A binder for this site on a response regulatory domain-containing protein from Sphingomonadales faced two kinds of chemistry at once. The surface, mostly helical with adjoining loops, set methionine, isoleucine and tyrosine side chains among glutamates and an aspartate. Nonpolar groups generally benefit from burial, whereas carboxylates give up their water reluctantly unless a polar partner takes its place.

The target sequence was: MSCDYDGRGADGVMADSKGREREGMAEGKSILVVEDEAMIGMMLEDYLETLGYRLHGIAMSVDDACDQARQGGFDAALIDCNLQGEKSWPVADILAERGVPFVFATGGMADDLPQQHASRPTLAKPFTIGAVERALGKVLAAG

The starting design, an 82-residue minibinder, was: LYEELRRELIRRLKASDLDEYERKEFIKRFDTLEVAFEEIAGASPEERERRYTRFRDKVYEYFEKWKEEYKERKKKKHFFFQ

In silico complex, binder last:
């Protein structure tokens, strides 16, 4: 008798599927995490999976992160400003040179970025899944 | 979820060879996960169980690694002060 909401189910009729292409492109995007605190890395892995991203990997040192940034193969990065007492600016420089979008994660004031990265988005720790979603969505949309 | 795991970790920290500074440092780092556990608590029951189990298992793995690294540092300090 009634199939009313079936016709409204927006089933395969969604010509907006082209608008939904953004949905498919966002889902499955891979993210490099550069973070030396294991528990924060665990949190980011959980957040990324929940949001529909893939974790490319977690780099825990500047040298490893630079190596991974040079290799590429990911769509964006979330990088801690400090890795075991070193600044992650060399990682950011490589990502910028390669045109890979990224977000800084900071443990304090977000205003210590070097001038070449002063306009990059930042996330203050501890950050929520919503903040991560907004930051990654923003940088991926701009790219 | 968070408070239960935190109590268990404190119990395990007290039973370990870690000194007071190391125990406080471990808990301080664990406490950065509170926000994530709050968000997990708001998930569906199935997602909550899966995410919590994964977090818990990784935290225990990290705790074992922390204890092992401390033992190596403790051996070096012991030789120095002999």
């Amino acid at each position: 008798m009634s199939c009313d909401y079936d016709g409204r189910g927006a089933d395969g009729v969604m010509a907006d599927s082209k608008g939904r292409e953004r949905e498919g492109m966002a889902e499955g995007k891979s993210i490099l995490v550069v973070e030396d605190e294991a528990m924060i890395g665990m949190m980011l892995e959980d957040y990324l999976e929940t949001l529909g991203y893939r974790l490319h990997g977690i780099a825990m040192s500047v040298d490893d992160a630079c190596d991974q940034a040079r290799q590429g193969g990911f769509d964006a990065a979330l990088i801690d400003c400090n890795l075991q007492g070193e600044k992650s600016w060399p990682v950011a420089d490589i990502l910028a040179e390669r045109g890979v979008p990224f977000v800084f994660a900071t443990g304090g004031m977000a205003d210590d970025l070097p001038q070449q990265h002063a306009s990059r988005p930042t996330l203050a720790k501890p950050f929520t899944i919503g903040a991560v979603e907004r930051a990654l969505g923003k940088v991926l949309a701009a790219g | 979820l968070y408070e239960e795991l935190r109590r268990e970790l404190i119990r395990r920290l007290k039973a370990s060879d870690l000194d007071e500074y190391e125990r406080k440092e471990f808990i301080k780092r664990f406490d950065t996960l509170e926000v994530a556990f709050e968000e997990i608590a708001g998930a569906s029951p199935e997602e909550r169980e899966r995410r919590y189990t994964r977090f818990r298992d990784k935290v225990y793995e990290y705790f074992e690694k922390w204890k092992e690294e401390y033992k190596e540092r403790k051996k070096k300090k012991h030789f120095f002060f002999q």

All structures and binding effects described here were computed, and none was measured.

The binder met the target with its second and third helices. From the second, Phe26, Phe30 and Leu33 gathered around target Met39, while Arg29 paired with target Glu37. From the third, Phe55 and Tyr62 lay against the target's methionines, and Arg50, Arg51, Arg54 and Lys58 formed salt bridges along an acidic row comprising target Glu45, Asp46 and Glu49. Each variant was made from the best design so far and compared with it.

Evaluating E46A suggested essentially no change in predicted binding to the target. Neither glutamate nor alanine at this third-helix position held a steady contact. Elsewhere, binder Arg51 gained a hydrogen bond to target Thr50, and binder Glu39 lost one to target Tyr47. The starting design was retained.

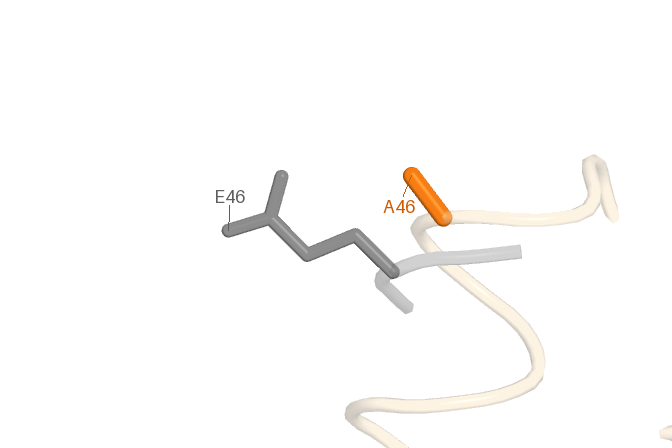
The E46A site, with the old side chain gray and the new one orange; target residues, blue in close-ups, are too distant to be drawn here. These views use one predicted model apiece and draw its polar contacts as dashes; some don't hold up in repeat predictions, and the text doesn't count them.

For the variant combining A36Q and R54H, the predicted verdict was a greatly impaired binder. In the second helix, Gln36 kept alanine's contacts with target Met43 and Tyr47 and added a hydrogen bond to the tyrosine. In the third, His54 only grazed target Glu45 and Glu49, forfeiting arginine's salt bridge to the latter, and binder Val35 also left target Pro126. Lost charge or crowding by glutamine could have been responsible, and the pair was discarded.

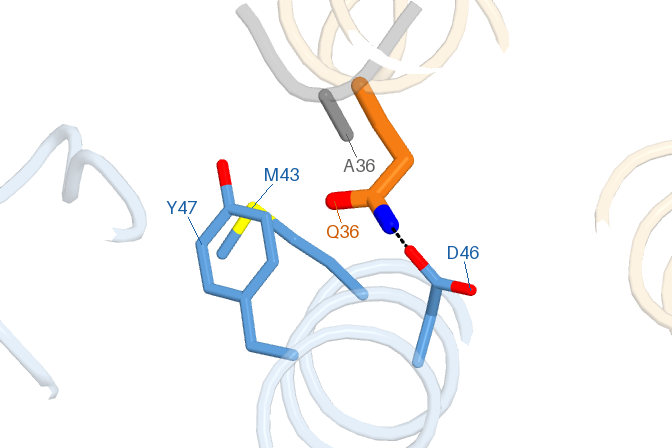
A36Q beside target Met43, Asp46 and Tyr47.

Introducing F30Y and L33F brought a steep decline in predicted binding. Both original second-helix residues had rested on target Met39, and the variant could not be placed reliably on the target. The larger side chains may have overfilled the space around that methionine, although their effects were not separated. Neither was kept.

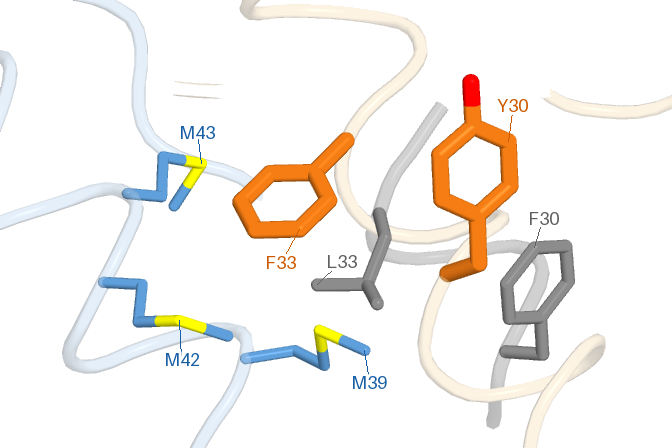
L33F and F30Y with target Met39, Met42 and Met43.

Assessment of T32I with E39Y, both in the second helix, suggested little change in expected binding. Threonine had only brushed target Met39 and Ile40, whereas Ile32 settled against Ile40. Binder Glu39 had lain against target Tyr47, Thr128 and Ile129, hydrogen bonding to Tyr47 and the Ile129 backbone; tyrosine touched Tyr47, Thr50 and Ile129 without either bond. The salt bridge to target Asp46 also passed from binder Arg51 to Lys58. Gains and losses may have cancelled, and the starting design stood.

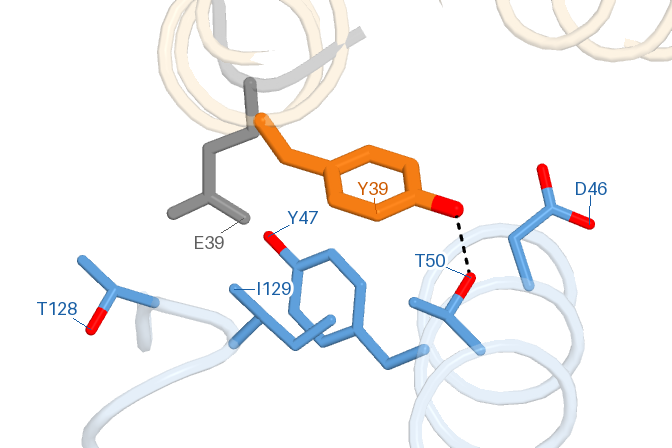
E39Y among target Asp46, Tyr47, Thr50, Thr128 and Ile129.

On L33N with E39S, the computed verdict was a much poorer binder, and the variant was dropped. No dependable bound arrangement emerged. Asparagine put an amide where leucine had covered target Met39, and serine was probably too short to reproduce glutamate's hydrogen bonds to target Tyr47 and Ile129. Either replacement might have accounted for the loss.

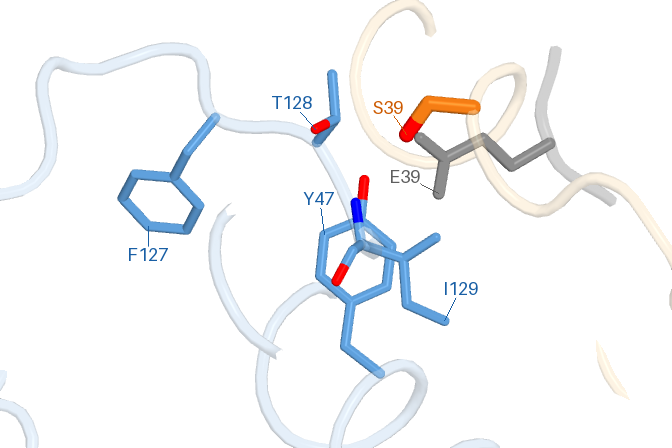
E39S, with the variant laid onto the earlier design's pose, near target Tyr47, Phe127, Thr128 and Ile129.

Making L33E and R50P together produced a large fall in expected binding, and neither was retained. The binder's position became uncertain. A carboxylate was presumably a poor substitute for leucine against target Met39, while proline removed the charge that had paired with target Glu49 and may have distorted the third helix.

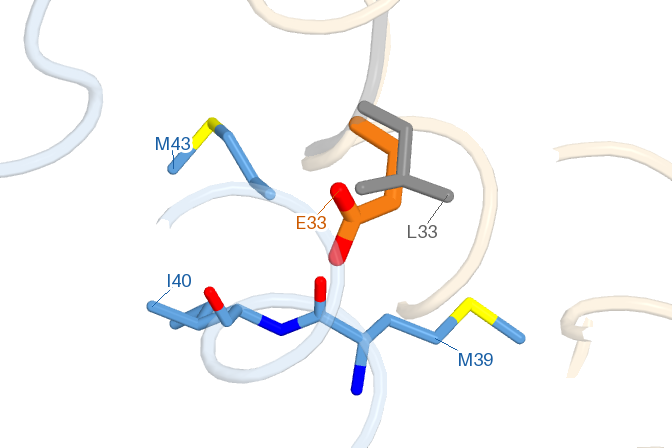
L33E, with the variant superimposed on the earlier design's pose, beside target Met39, Ile40 and Met43.

Modelling L33Q with R54K predicted far poorer binding, again without a trustworthy complex. Lysine preserved the charge with which Arg54 had engaged target Glu49, so chemical suspicion fell on the polar glutamine facing target Met39. This variant alone could not settle the matter, and it was set aside.

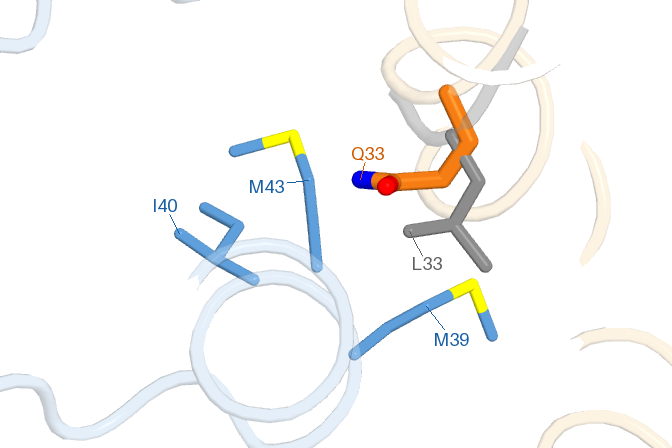
L33Q with target Met39, Ile40 and Met43.

The variant carrying E39P and K58W was judged a severely impaired binder in the prediction and was rejected. Its placement was unresolved. Proline could not supply the hydrogen bonds of binder Glu39 and risked bending the second helix. Tryptophan put a bulky neutral ring where Lys58 had leaned on target Met42 and paired with target Glu45.

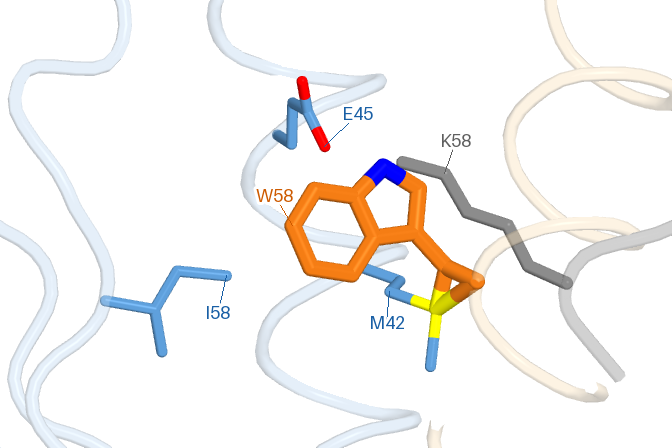
K58W near target Met42, Glu45 and Ile58.

Introducing V35I with E46A gave an improvement in predicted binding, and this variant became the best design so far. Position 46 still made no steady contact, and E46A alone had been neutral, which pointed to the second-helix isoleucine as the likely contributor. The contacts did not explain the gain, since valine had touched target Pro126 and Thr128 and isoleucine here touched only Thr128.

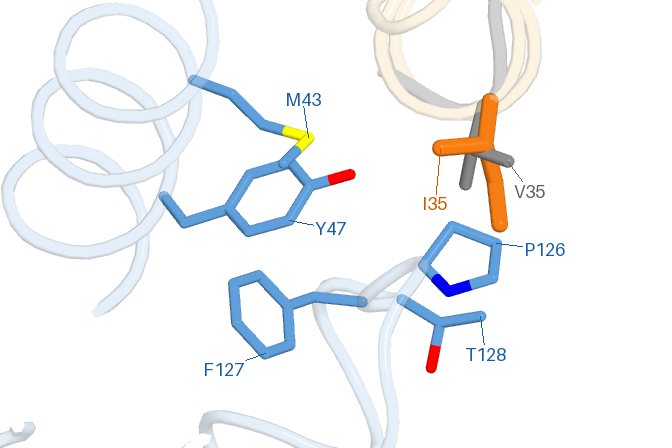
V35I with target Met43, Tyr47, Pro126, Phe127 and Thr128.

I40K was predicted to give much weaker binding, so the binder kept its isoleucine. This second-helix residue had scarcely reached target Asp46, whereas lysine lay against target Leu51. Binder Ile35 gained contact with target Pro126, and binder Lys58 a salt bridge to target Glu49. However, binder Arg29, Ala36 and Glu39 lost their packing against target Glu37, Tyr47 and Ile129, respectively. Such scattered changes implied that the whole binder had shifted to accommodate the lysine.

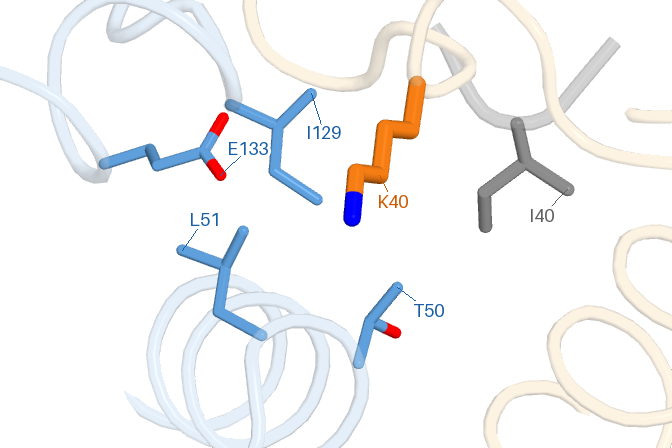
I40K, with the old binder laid onto the new pose, near target Thr50, Leu51, Ile129 and Glu133.

For F55L, the predicted verdict was an improved binder, and the replacement was carried forward. Phenylalanine had spread from the third helix across target Met42, Met43 and Asp46. Leucine touched only Met42, but binder Leu33 now reached target Met43. The smaller side chain may have let its neighbours seat more closely, or relieved an awkward contact between a ring and a carboxylate.

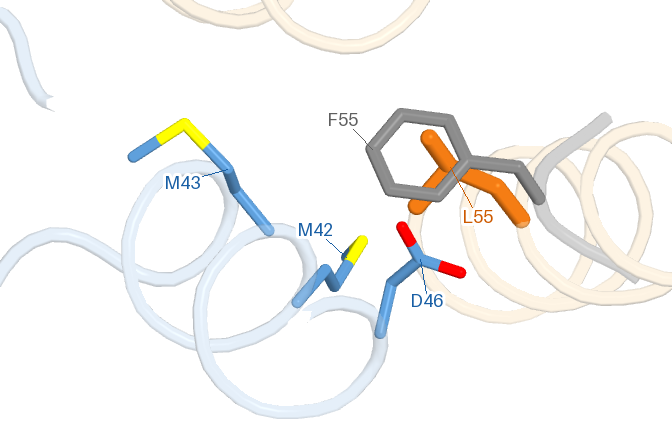
F55L opposite target Met42, Met43 and Asp46.

Adding T32L and R54K yielded a gain in modelled binding, and both entered the best design so far. Where threonine had skimmed target Met39, Ile40 and Met43, Leu32 rested against Glu37, Met39 and Ile40. Lys54 kept the salt bridge to target Glu49, though not arginine's packing against it. Fuller burial of nonpolar surface by leucine was a plausible cause, but neither replacement was tested alone.

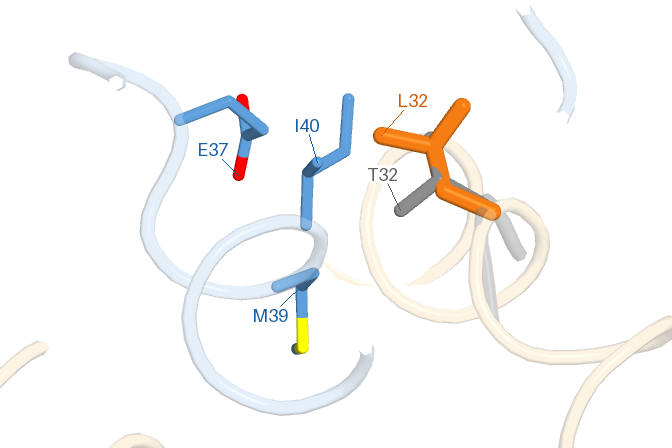
T32L beside target Glu37, Met39 and Ile40.

Assessment of A36V with K67I suggested about the same predicted binding, and neither was adopted. Valine met target Met43 and Tyr47 as alanine had, while position 67 in the third helix made no lasting target contact as either lysine or isoleucine. Contacts of binder Ile35 with target Pro126 and binder Val59 with target Met39, both present by this stage, disappeared at no evident cost.

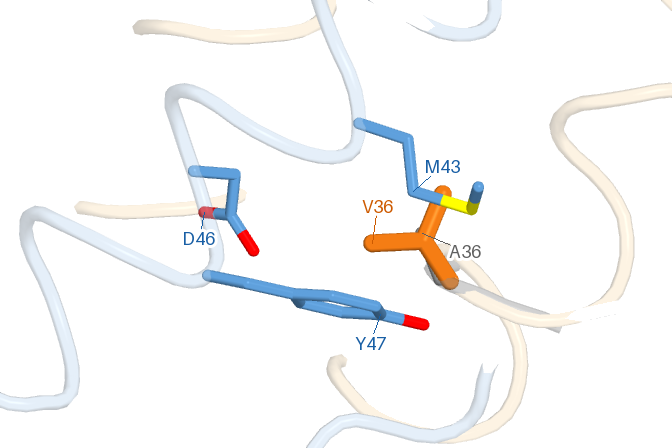
A36V in the paired variant, with target Met43, Asp46 and Tyr47.

On A36V alone, the computed verdict was an equivalent binder, and alanine stayed. The partners were once more target Met43 and Tyr47. There appeared to be room for a small branched side chain, although the added carbons found nothing new to touch.

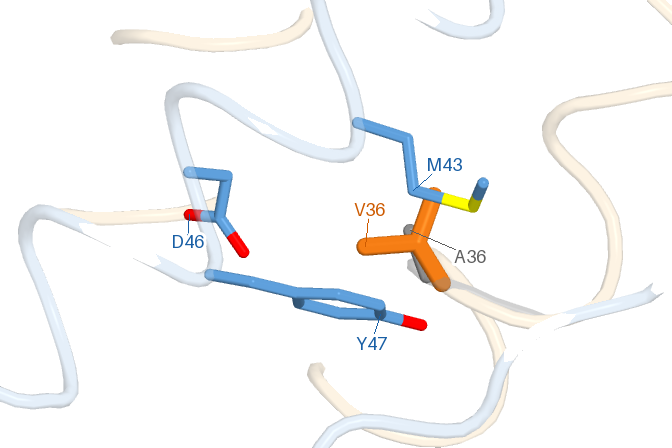
A36V as a single replacement, with target Met43, Asp46 and Tyr47.

Introducing F80P caused no appreciable shift in predicted binding, and it was not kept. Neither residue steadily engaged the target. So near the end of the third helix, any fraying caused by proline probably left the interface undisturbed.

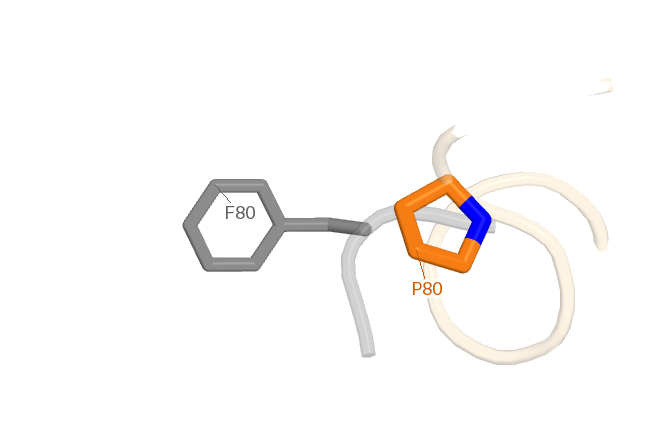
F80P, with the old binder laid onto the new pose and no target residue near enough to be drawn.

Modelling R51M with V59W, both in the third helix, predicted far poorer binding and gave no credible bound arrangement. Arg51 had formed a salt bridge with target Asp46 and a hydrogen bond with target Thr50, roles for which methionine was ill equipped. Val59 had touched target Met39, where tryptophan may have been too large. The two effects could not be distinguished, and the variant was discarded.

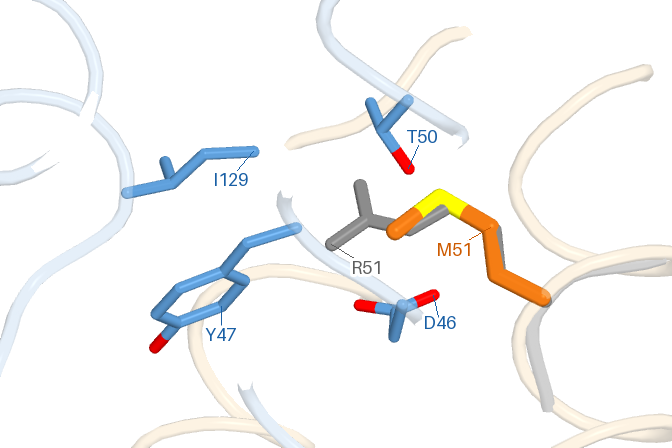
R51M, with the variant laid onto the earlier design's pose, near target Asp46, Tyr47, Thr50 and Ile129.

For L33K, the predicted verdict was a greatly impaired binder with no well-defined placement, so leucine remained. Leu33 had covered target Met39 and Met43, where a charged amine would probably have been costly to bury. Here a replacement at position 33 sufficed by itself for a large loss. Together with the paired variants containing phenylalanine, asparagine, glutamate and glutamine, it suggested that both nonpolar character and shape mattered.

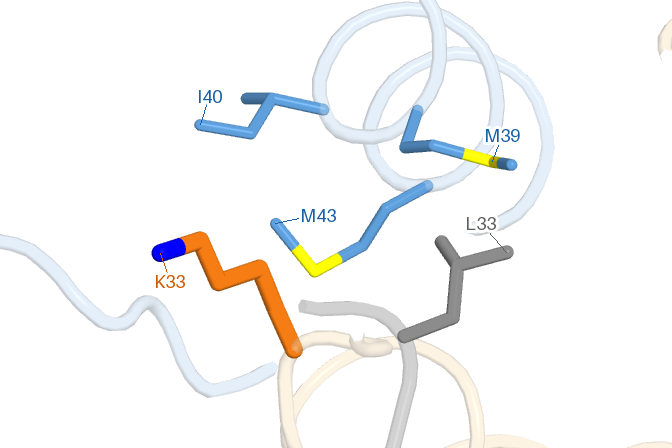
L33K, with the variant superimposed on the earlier design's pose, beside target Met39, Ile40 and Met43.

The best design overall carried T32L, V35I, E46A, R54K and F55L. It was predicted to bind far better than the starting design, and its interface was modelled with confidence.

Its sequence was: LYEELRRELIRRLKASDLDEYERKEFIKRFDLLEIAFEEIAGASPAERERRYTKLRDKVYEYFEKWKEEYKERKKKKHFFFQ

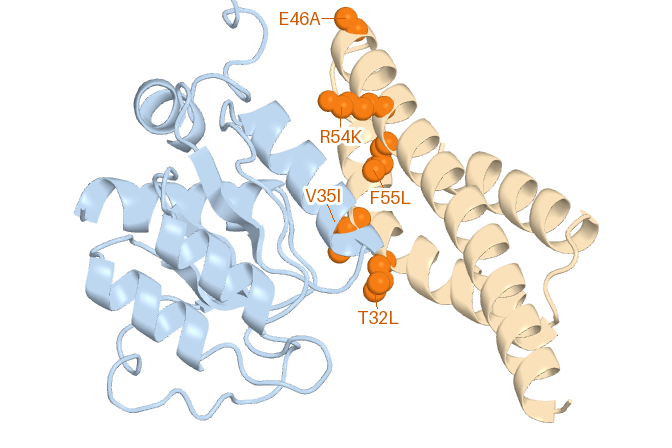
The whole final complex, with the target pale blue, the binder pale orange and the side chains that differ from the start as orange spheres.

The predictions favored a closely fitted nonpolar core over target Met39, Ile40, Met42 and Met43. Leucines at binder positions 32, 33 and 55 supplied it, supported by Phe26, Val59 and Tyr62, and at position 55 leucine served better than the larger phenylalanine. Beside this core, the preferred residues were isoleucine at 35, against the target loop bearing Pro126 and Thr128, and alanine or valine at 36. Binder Glu39 provided hydrogen bonds to target Tyr47 and the Ile129 backbone, although tyrosine was tolerated there alongside T32I. At the rim, the favored design kept positive side chains at 29, 51, 54 and 58, facing target Glu37, Asp46, Glu49 and Glu45, respectively.

The predictions most clearly disfavored lysine at binder positions 33 and 40. With less certainty, because the replacements came in pairs, they also argued against other polar residues at 33, added aromatic bulk around target Met39, loss of positive charge at the rim, and proline within the contacting stretches of either helix.